Scientist: A tryptophan stands out at this site, lying on a strand with its broad ring available to a binder. The target is a CBM2 domain-containing protein from Roseomonas, possibly just one domain of it, and the binder is a nanobody.

The target sequence is: MSLHVQFRVVSTWSQGFQAEILVTNGGQAPMLRWTLCLTPDWQILEIWNARHDGQATQGQALRLHPERPEPLHPGQSSTIGLIASGSPLIPRIRSCWDDGSPPLLQPSPGCQG

The starting nanobody is: EVQLVESGGGLVQPGRSLTLSCAASGFTVSRDHLGWYRQAPGKQRELVAAIIGRATIYADSVKGRFTISRDNAKNSIYLQMNSLRPEDTALYYCAKGRDRGASFQNLESIDYWGQGTQVTVSS

Structure prediction before any mutation:
């Protein structure tokens, strides 16, 4: 049971690119919340279908959350889009999710270093 | 209903400037994926410049000479074309992508096209 994350480059030009981050529920239970953590090697100019906290600045940690508070059902995908300047180096992305199981006495983990 | 109306084309000498305008109706330009494309005789339609949010994208052949901009109050986008060359001669189209994720370089991602405005650069 896992959250699958793909980074896909949609198009490129000399000074930047357009990409998608495809988040797929590969498990068998709904995922109520998910968070992606990444430290991009490029500068984000625009991002959509996600909310973010942190600076969208090259080299700094960034957290992405679902734009809407809807569960991600098994086999379902959510697509985050972005425009960035720089070379389209694929970032390392860490993920966390909440599948609706009650945590015993702890909140769902964030994307901690 | 979405409409895109280009204006500002004409005949100009090489090295001169021209500003194209695209008045939009049926949607709000501030949120959408908009661009300028051009088609020279015998060639395929190609991206010139595009805008979404703060991001602007330029074809290599026009970067440094052309500037795309948006005026939200007039619900319009513009293309400022400086240092025009004969190879810039083309029919210029305003275009709106299917959604914010549309690829500017994939013409199948474009939902709406204007009628085009002719730019001719010759001595």
């Amino acid at each position: 049971m896992s959250l699958h994350v793909q980074f896909r480059v949609v198009s490129t030009w000399s000074q930047g690119f357009q990409a998608e981050i495809l988040v797929t529920n590969g498990g068998q239970a709904p995922m109520l919340r998910w968070t992606l953590c990444l430290t991009p090697d490029w500068q984000i100019l625009e991002i959509w279908n996600a909310r973010h906290d942190g600076q969208a600045t090259q080299g700094q940690a960034l957290r992405l959350h679902p734009e809407r508070p809807e569960p991600l059902h098994p086999g379902q995908s959510s697509t985050i889009g972005l425009i960035a300047s720089g070379s389209p180096l694929i970032p390392r992305i860490r993920s966390c999710w909440d599948d609706g199981s009650p945590p015993l006495l702890q909140p769902s983990p964030g994307c901690q270093g | 209903e979405v409409q895109l109306v280009e204006s500002g084309g004409g005949l100009v000498q090489p090295g001169r400037s021209l500003t194209l305008s695209c008045a939009a109706s049926g949607f709000t330009v501030s949120r959408d994926h908009l661009g300028w494309y051009r088609q020279a005789p015998g060639k395929q339609r190609e991206l010139v410049a595009a805008i979404i949010g703060r991001a602007t994208i330029y074809a290599d052949s026009v970067k440094g000479r052309f500037t795309i901009s948006r005026d939200n109050a007039k619900n319009s986008i513009y293309l400022q074309m400086n240092s025009l060359r004969p190879e810039d001669t083309a029919l210029y189209y305003c275009a709106k992508g299917r959604d914010r994720g549309a690829s500017f370089q994939n013409l199948e991602s474009i939902d709406y096209w204007g009628q085009g405005t002719q730019v001719t650069v010759s001595s």

How do they meet?

Colleague: The structures and the changes in binding are all computed predictions, not measurements. Numbering runs sequentially along each chain, with no antibody scheme. Your tryptophan is target Trp48, on a face made mostly of strands. Binder Ile52 in the CDR2 loop and Arg100 in CDR3 rest against it. CDR2 also reaches target Trp13, Leu45, Glu46 and Ile83, while CDR3 hydrogen-bonds to target Thr12 and Gln18. Each candidate is compared with the parent sequence, meaning the best design so far.

Scientist: Is the binder's Ile57Asn variant worse at binding than the parent sequence?

Colleague: Yes, it's predicted to be worse. Ile57 in CDR2 lies against target Trp13, and with asparagine there is no reliable bound model. A polar amide is probably a poor substitute for a hydrocarbon beside that ring.

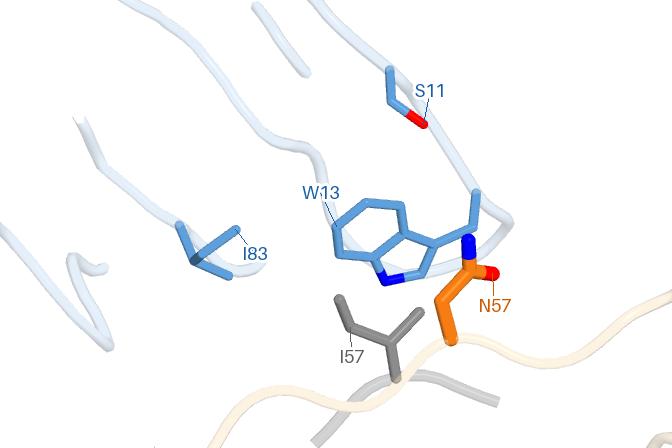
Ile57Asn is shown with target Ser11, Trp13 and Ile83, with the old side chain gray, the new one orange and target residues blue. Only one of the repeated predictions is pictured each time, with dashes for its possible hydrogen bonds; only those that persist from model to model count as bonds in the text.

Scientist: So if I introduce Phe104Ser, does binding go down?

Colleague: Yes, predicted binding drops. Phe104 in CDR3 only grazes target Gln18, yet the serine candidate can't be placed with confidence. That slight contact doesn't explain the loss.

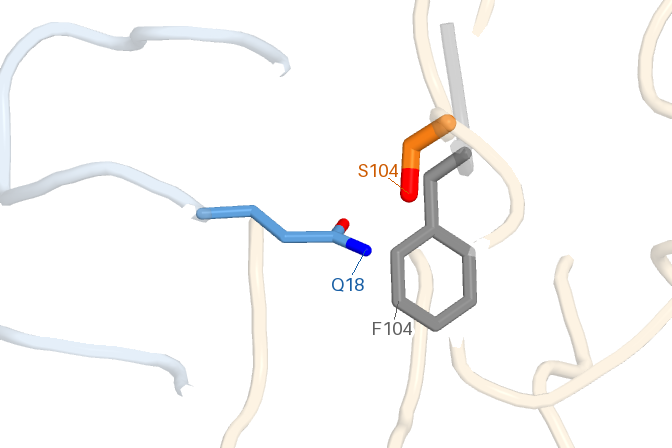
Phe104Ser is shown with target Gln18.

Scientist: Gain, loss or no change from Arg100Ile?

Colleague: A predicted loss. Arg100 lies against target Trp48, and isoleucine leaves the binding arrangement uncertain. Arginine's long chain and flat, charged tip suit an aromatic face, which a short, branched residue may cover less well.

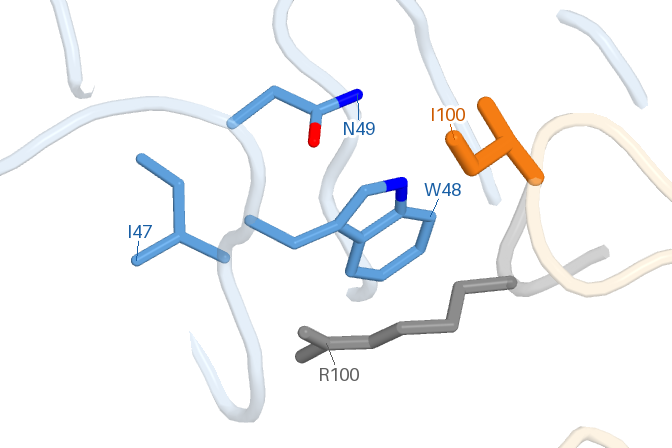
Arg100Ile is laid onto the earlier design's pose, beside target Ile47, Trp48 and Asn49.

Scientist: If the binder carried Ala55Met/Gly101Leu/Phe104Thr, would its binding get stronger?

Colleague: No, it's expected to weaken instead. In the parent sequence, Ala55 sits against target Leu45 and Ile83, Gly101's backbone hydrogen-bonds to target Gln18, and Phe104 brushes that glutamine. The candidate has no dependable pose, and no single swap can be blamed.

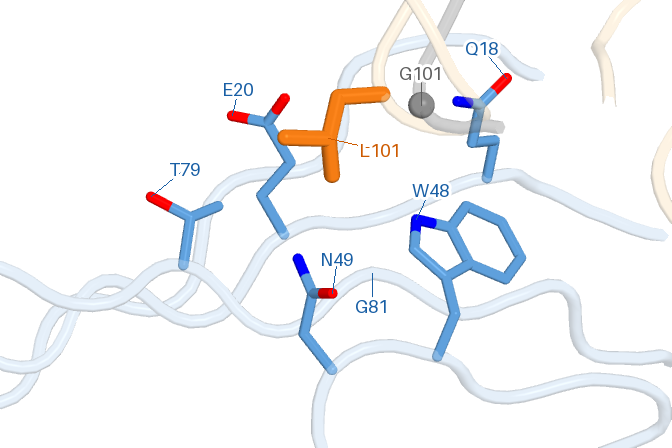
Gly101Leu is shown with target residues including Gln18, Glu20 and Trp48.

Scientist: Does Gly97Val/Arg98Lys/Gly101Trp bind worse than the parent sequence?

Colleague: No, it's predicted to be better, and it becomes the parent sequence. Trp101 keeps the backbone bond to target Gln18 and spreads across target Glu20, Trp48, Thr79, Ile80 and Gly81. Having no side chain, Gly81 plausibly leaves room for a ring. Binder positions 97 and 98 make no consistent contact before or after, so the tryptophan is the likeliest contributor, though it isn't isolated here.

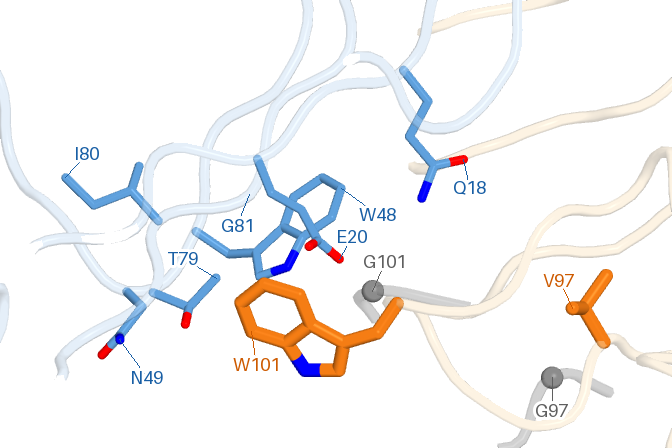
Gly101Trp and Gly97Val are shown with target residues including Gln18, Glu20, Trp48 and Gly81.

Scientist: If I introduce Gly53His/Ala55Phe, does binding go down?

Colleague: Yes, it drops in the prediction. Where Gly53 skims target Glu46, His53 presses against it and forms a hydrogen bond, but binder Arg54 loses its backbone bond to that glutamate. Phe55 touches target Leu45 and Ile83 just as alanine does. The added bulk may shift CDR2 for little return.

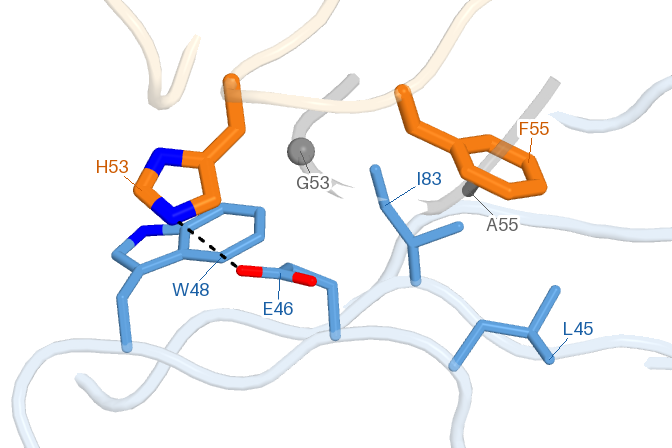
Ala55Phe and Gly53His are shown with target Leu45, Glu46, Trp48 and Ile83.

Scientist: Gain, loss or no change from Ile52Leu/Ala102Leu?

Colleague: A computed gain, and both swaps carry forward. Ile52 at this stage contacts only target Ile83, while Leu52 also reaches target Trp13. Position 102 just brushes target Gln18 either way. Binder His33 in CDR1 gains a hydrogen bond to target Glu46 and settles against Trp48 and Ile83. Meanwhile, binder Arg54 loses its salt bridge and backbone bond to Glu46, and binder Asp60 its bond to target Ser14. Better coverage of the nonpolar patch may outweigh those losses, but the credit belongs to the pair.

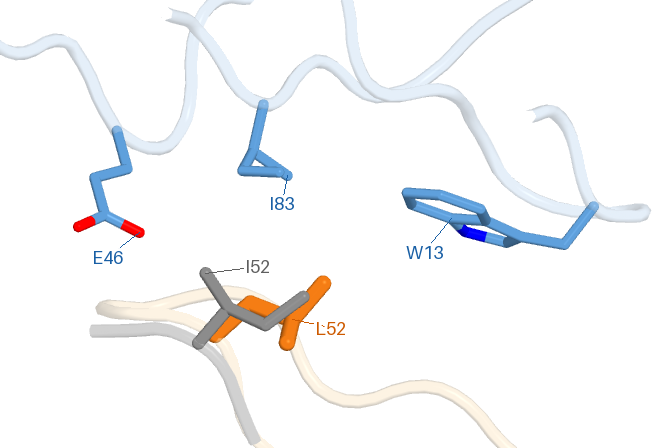
Ile52Leu is shown with target Trp13, Glu46 and Ile83.

Scientist: With Tyr58Lys/Trp101Ser/Phe104Ser, would binding get stronger?

Colleague: No, it's predicted to weaken greatly, with no trustworthy pose. Tyr58 has no regular target contact, but Trp101 covers the patch around target Trp48 and Gly81, and Phe104 now leans on target Trp13. Removing both of those rings probably costs much of CDR3's packing, though the lysine may also matter.

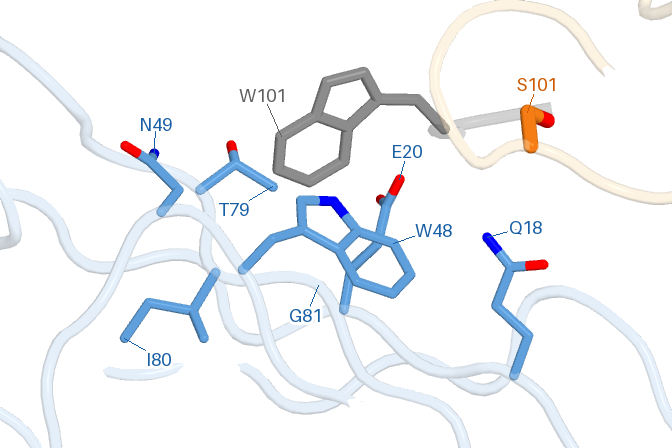
Trp101Ser is shown with target residues including Glu20, Trp48 and Gly81.

Scientist: Is Arg100Lys/Gln105Phe/Ser109Asn worse than the parent sequence?

Colleague: Yes, modelled binding is worse. Arg100 now has a salt bridge to target Glu46, which lysine loses while keeping the contacts with target Gln18 and Trp48. Phe105 trades glutamine's hydrogen bond to the backbone of target Thr12 for contact with Ser11 and Trp13. Binder position 109 stays uninvolved, and His33 disengages as Arg54 regains target Glu46. Positive charge alone may not be enough at 100, but the swaps can't be separated.

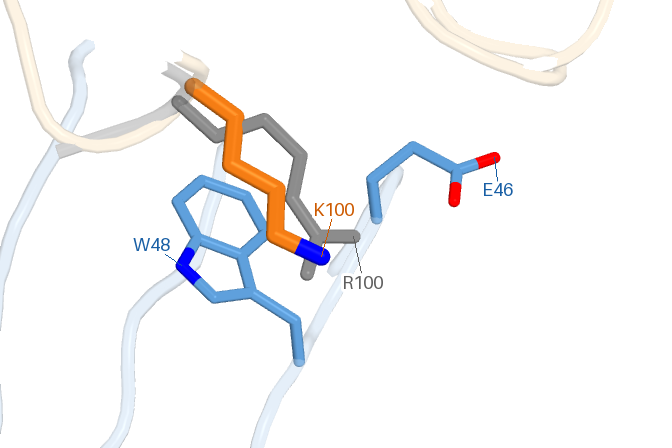
Arg100Lys is shown with target Glu46 and Trp48.

Scientist: So if I introduce His33Tyr/Trp101Asn/Phe104Val, does binding go down?

Colleague: Yes, predicted binding drops sharply. The swaps alter three contacts together: His33 with target Glu46, Trp48 and Ile83, Trp101 with the patch around target Gly81, and Phe104 with target Trp13. No convincing complex emerges to show which matters most.

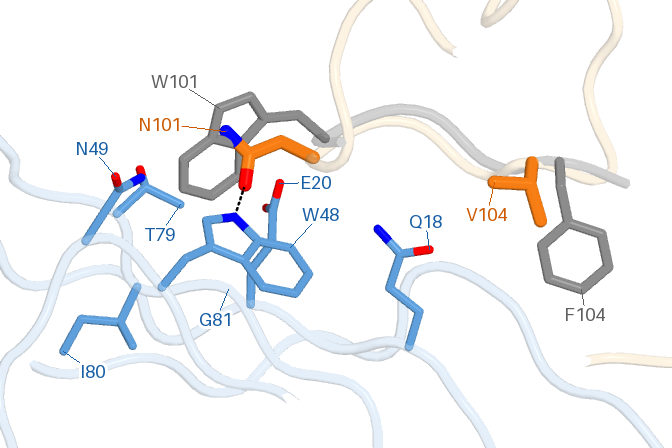
Trp101Asn and Phe104Val are shown with target residues including Gln18, Trp48 and Gly81.

Scientist: Gain, loss or no change from His33Tyr alone?

Colleague: Essentially no predicted change, so His33 stays. Tyrosine keeps the contact with target Trp48 but gives up Glu46 and Ile83. A backbone bond to Glu46 passes from binder Gly53 to Arg54, and binder Asp60 regains target Ser14, which may compensate.

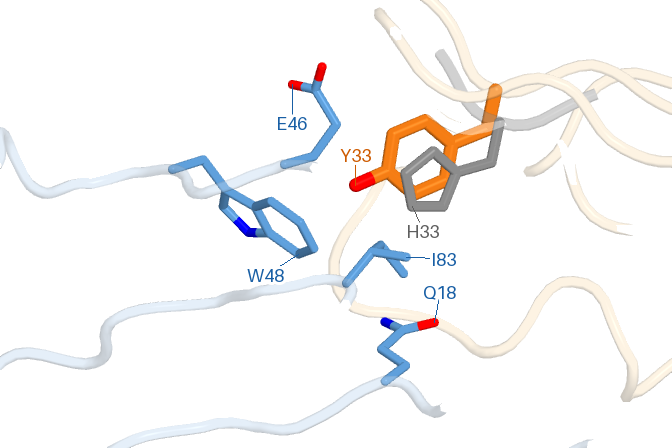
His33Tyr is shown with target Gln18, Glu46, Trp48 and Ile83.

Scientist: If the binder carried Gly53Lys/Gln105Phe, would it bind more strongly?

Colleague: No, it's expected to bind more weakly. Lys53 keeps glycine's backbone bond to target Glu46 without adding a salt bridge. Phe105 again exchanges the bond to target Thr12 for contact with Trp13. Binder His33 also slips off target Trp48 and Ile83, and hydrogen bonds gained elsewhere apparently don't make up the difference.

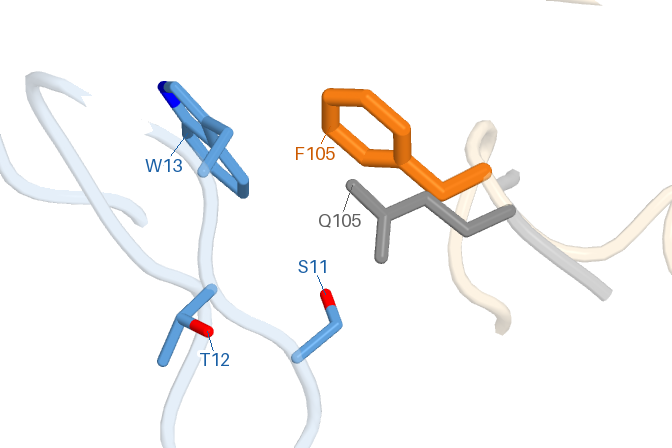
Gln105Phe is shown with target Ser11, Thr12 and Trp13.

Scientist: Is Leu102Thr/Gln105His worse at binding than the parent sequence?

Colleague: Yes, far worse in the prediction. Thr102 only skims target Gln18, as leucine does. His105 rests on target Trp13 and loses the bond to Thr12, while binder His33 and Gly53 lose theirs to target Glu46. A ring at 105 seems a poor replacement for glutamine's flexible amide, although each example comes with other swaps.

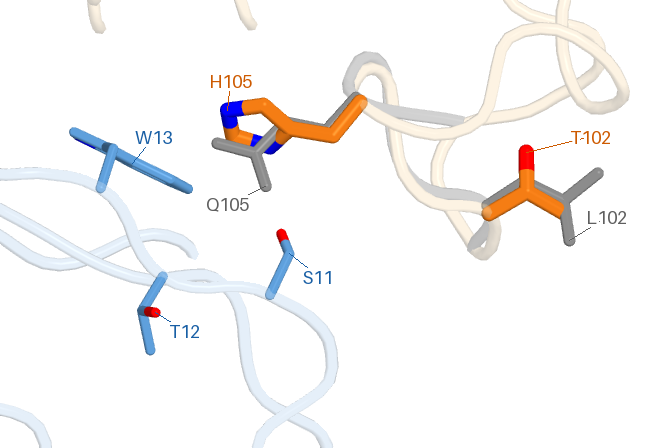
Gln105His and Leu102Thr are shown with target Ser11, Thr12 and Trp13.

Scientist: If I introduce just Trp101Asn/Phe104Val, does binding go down?

Colleague: No, predicted binding holds steady, and the parent sequence stays. Asn101 replaces the ring's broad packing with a hydrogen bond to target Trp48 and a backbone bond to Gln18. Binder Leu102 also bonds to that glutamine, while Val104 loses target Trp13. Polar contacts seem able to offset the lost packing. Notice that this pair and His33Tyr are each tolerated, yet fare far worse together, so their effects don't simply add.

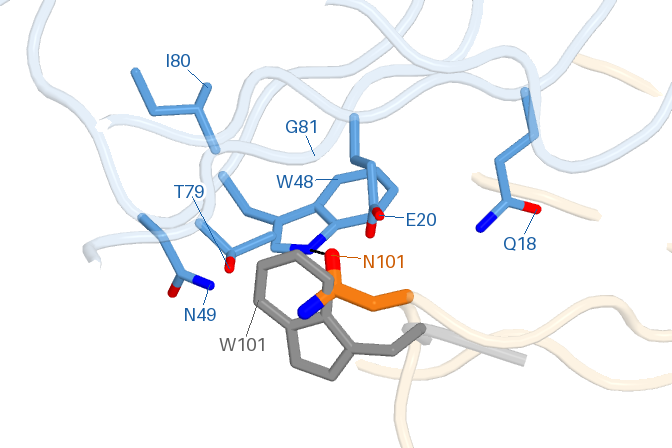
Trp101Asn is shown with target residues including Gln18, Glu20 and Trp48.

Scientist: Gain, loss or no change from Arg54Lys/Leu102Asp?

Colleague: A modelled loss. Arg54 hydrogen-bonds to the backbones of target Ile44 and Leu45, whereas Lys54 makes only a backbone bond to target Glu46. Binder His33 and Gly53 lose their bonds to that glutamate, and Asp102 still hardly meets target Gln18. Lysine may miss arginine's forked set of donors, or aspartate may be unwelcome on a face bearing glutamates.

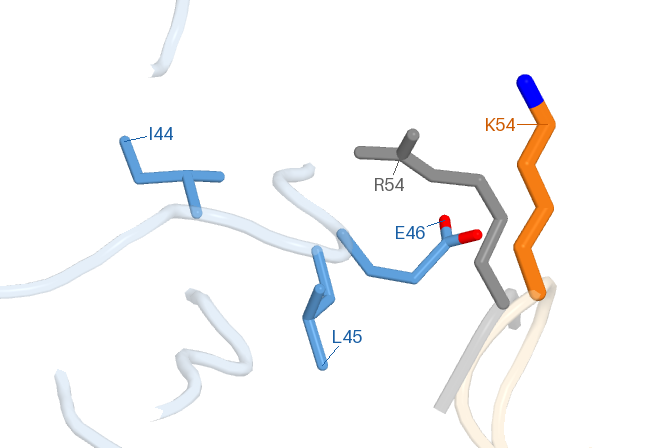
Arg54Lys is shown with target Ile44, Leu45 and Glu46.

Scientist: Would His33Tyr/Phe104Pro/Gln105Arg make binding stronger?

Colleague: No, it's predicted to be much weaker, with no reliable placement. His33Tyr is tolerated alone, which points to the other swaps or the combination. Proline removes the ring lying on target Trp13 and may distort CDR3, while arginine may not reproduce glutamine's bond to target Thr12.

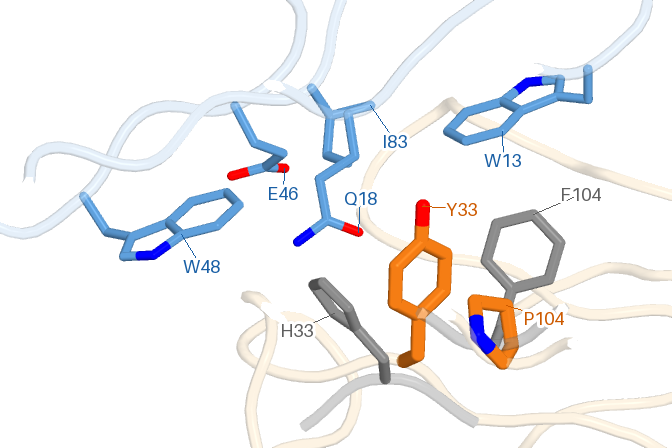
His33Tyr and Phe104Pro are shown with target Trp13, Gln18, Glu46, Trp48 and Ile83.

Scientist: Is His33Gln/Ile57Leu/Trp101Val worse than the parent sequence?

Colleague: Yes, computed binding is far worse. His33 and Trp101 both touch target Trp48, and Ile57 touches target Trp13, so packing at both target tryptophans may suffer. Without a credible pose, that remains an inference.

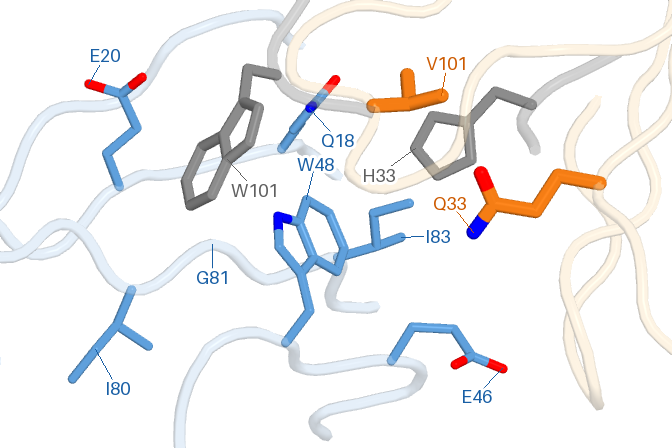
Trp101Val and His33Gln are shown with target residues including Glu46, Trp48, Gly81 and Ile83.

Scientist: So if I introduce Trp101Phe, does binding go down?

Colleague: No, predicted binding rises greatly, and this becomes the parent sequence. Phe101 keeps target Glu20, Trp48, Thr79 and Gly81 while letting go of Asn49 and Ile80, and binder Leu102 gains a backbone bond to target Gln18. The smaller ring may fit the patch more comfortably and let the neighbouring backbone settle. Touching more residues doesn't necessarily mean fitting better.

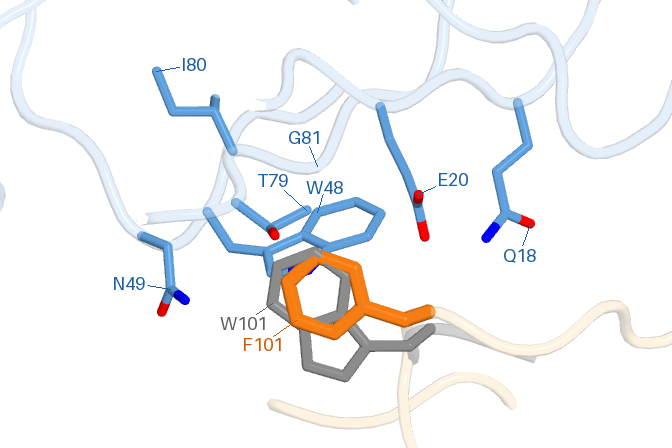
Trp101Phe is shown with target residues including Gln18, Glu20, Trp48, Thr79 and Gly81.

Scientist: Gain, loss or no change from Arg100Pro?

Colleague: A large predicted loss. Proline retains the backbone bond to target Gln18 and the contact with Trp48, but can't form the salt bridge to Glu46. Binder His33 loses target Glu46 and Ile83, and Leu52 loses target Trp13. Binder Arg54 takes up a bridge to Glu46 without rescuing the result, suggesting that Arg100 helps organize the wider interface.

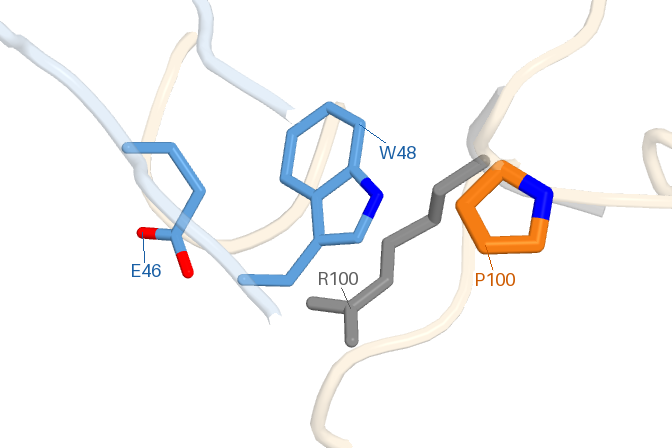
Arg100Pro is shown with target Glu46 and Trp48.

Scientist: Which design is best overall?

Colleague: The one carrying Ile52Leu/Gly97Val/Arg98Lys/Gly101Phe/Ala102Leu relative to the start. It's predicted to bind far better than the starting nanobody, and its modelled interface is confident.

Its sequence is: EVQLVESGGGLVQPGRSLTLSCAASGFTVSRDHLGWYRQAPGKQRELVAAILGRATIYADSVKGRFTISRDNAKNSIYLQMNSLRPEDTALYYCAKVKDRFLSFQNLESIDYWGQGTQVTVSS

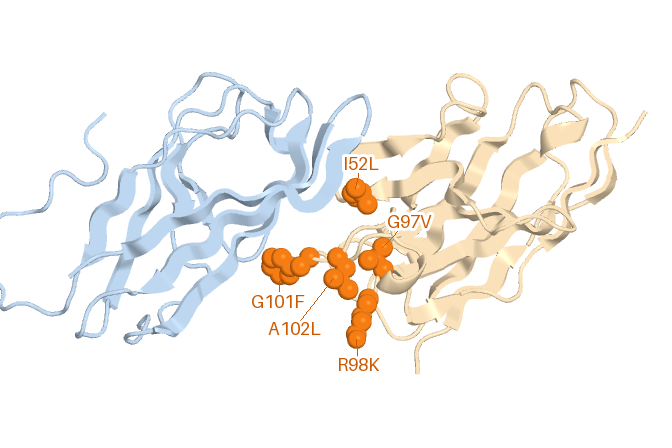
The final complex is shown with the target pale blue, the binder pale orange and side chains that differ from the start as orange spheres.

Scientist: What does this target want from a binder?

Colleague: The predictions favor nonpolar cover for its two tryptophans and Ile83, supported by well-placed polar contacts. At binder position 101, phenylalanine suits the patch by target Trp48 and Gly81 much better than tryptophan, while asparagine paired with Val104 only matches tryptophan. Binder Leu52, Ile57 and Phe104 cover target Trp13, and the small Ala55 meets target Leu45.

They also favor arginine at binder position 100, lying on target Trp48 and pairing with Glu46. Binder His33 and the Gly53 backbone bond to that same glutamate, though tyrosine alone is tolerated at 33. The backbones of binder Arg100 and Leu102 hold target Gln18, and binder Ser103, Gln105 and Lys63 bond to target Ser11, Thr12 and Ser14, respectively.

Single swaps argue against asparagine at binder position 57, serine at 104, and isoleucine or proline at 100. Combined swaps argue less firmly against bulk at 53 and 55, lysine at 54, polar residues at 102 and rings at 105. The predictions also favor caution in replacing several contact residues together, even when the changes are tolerated separately.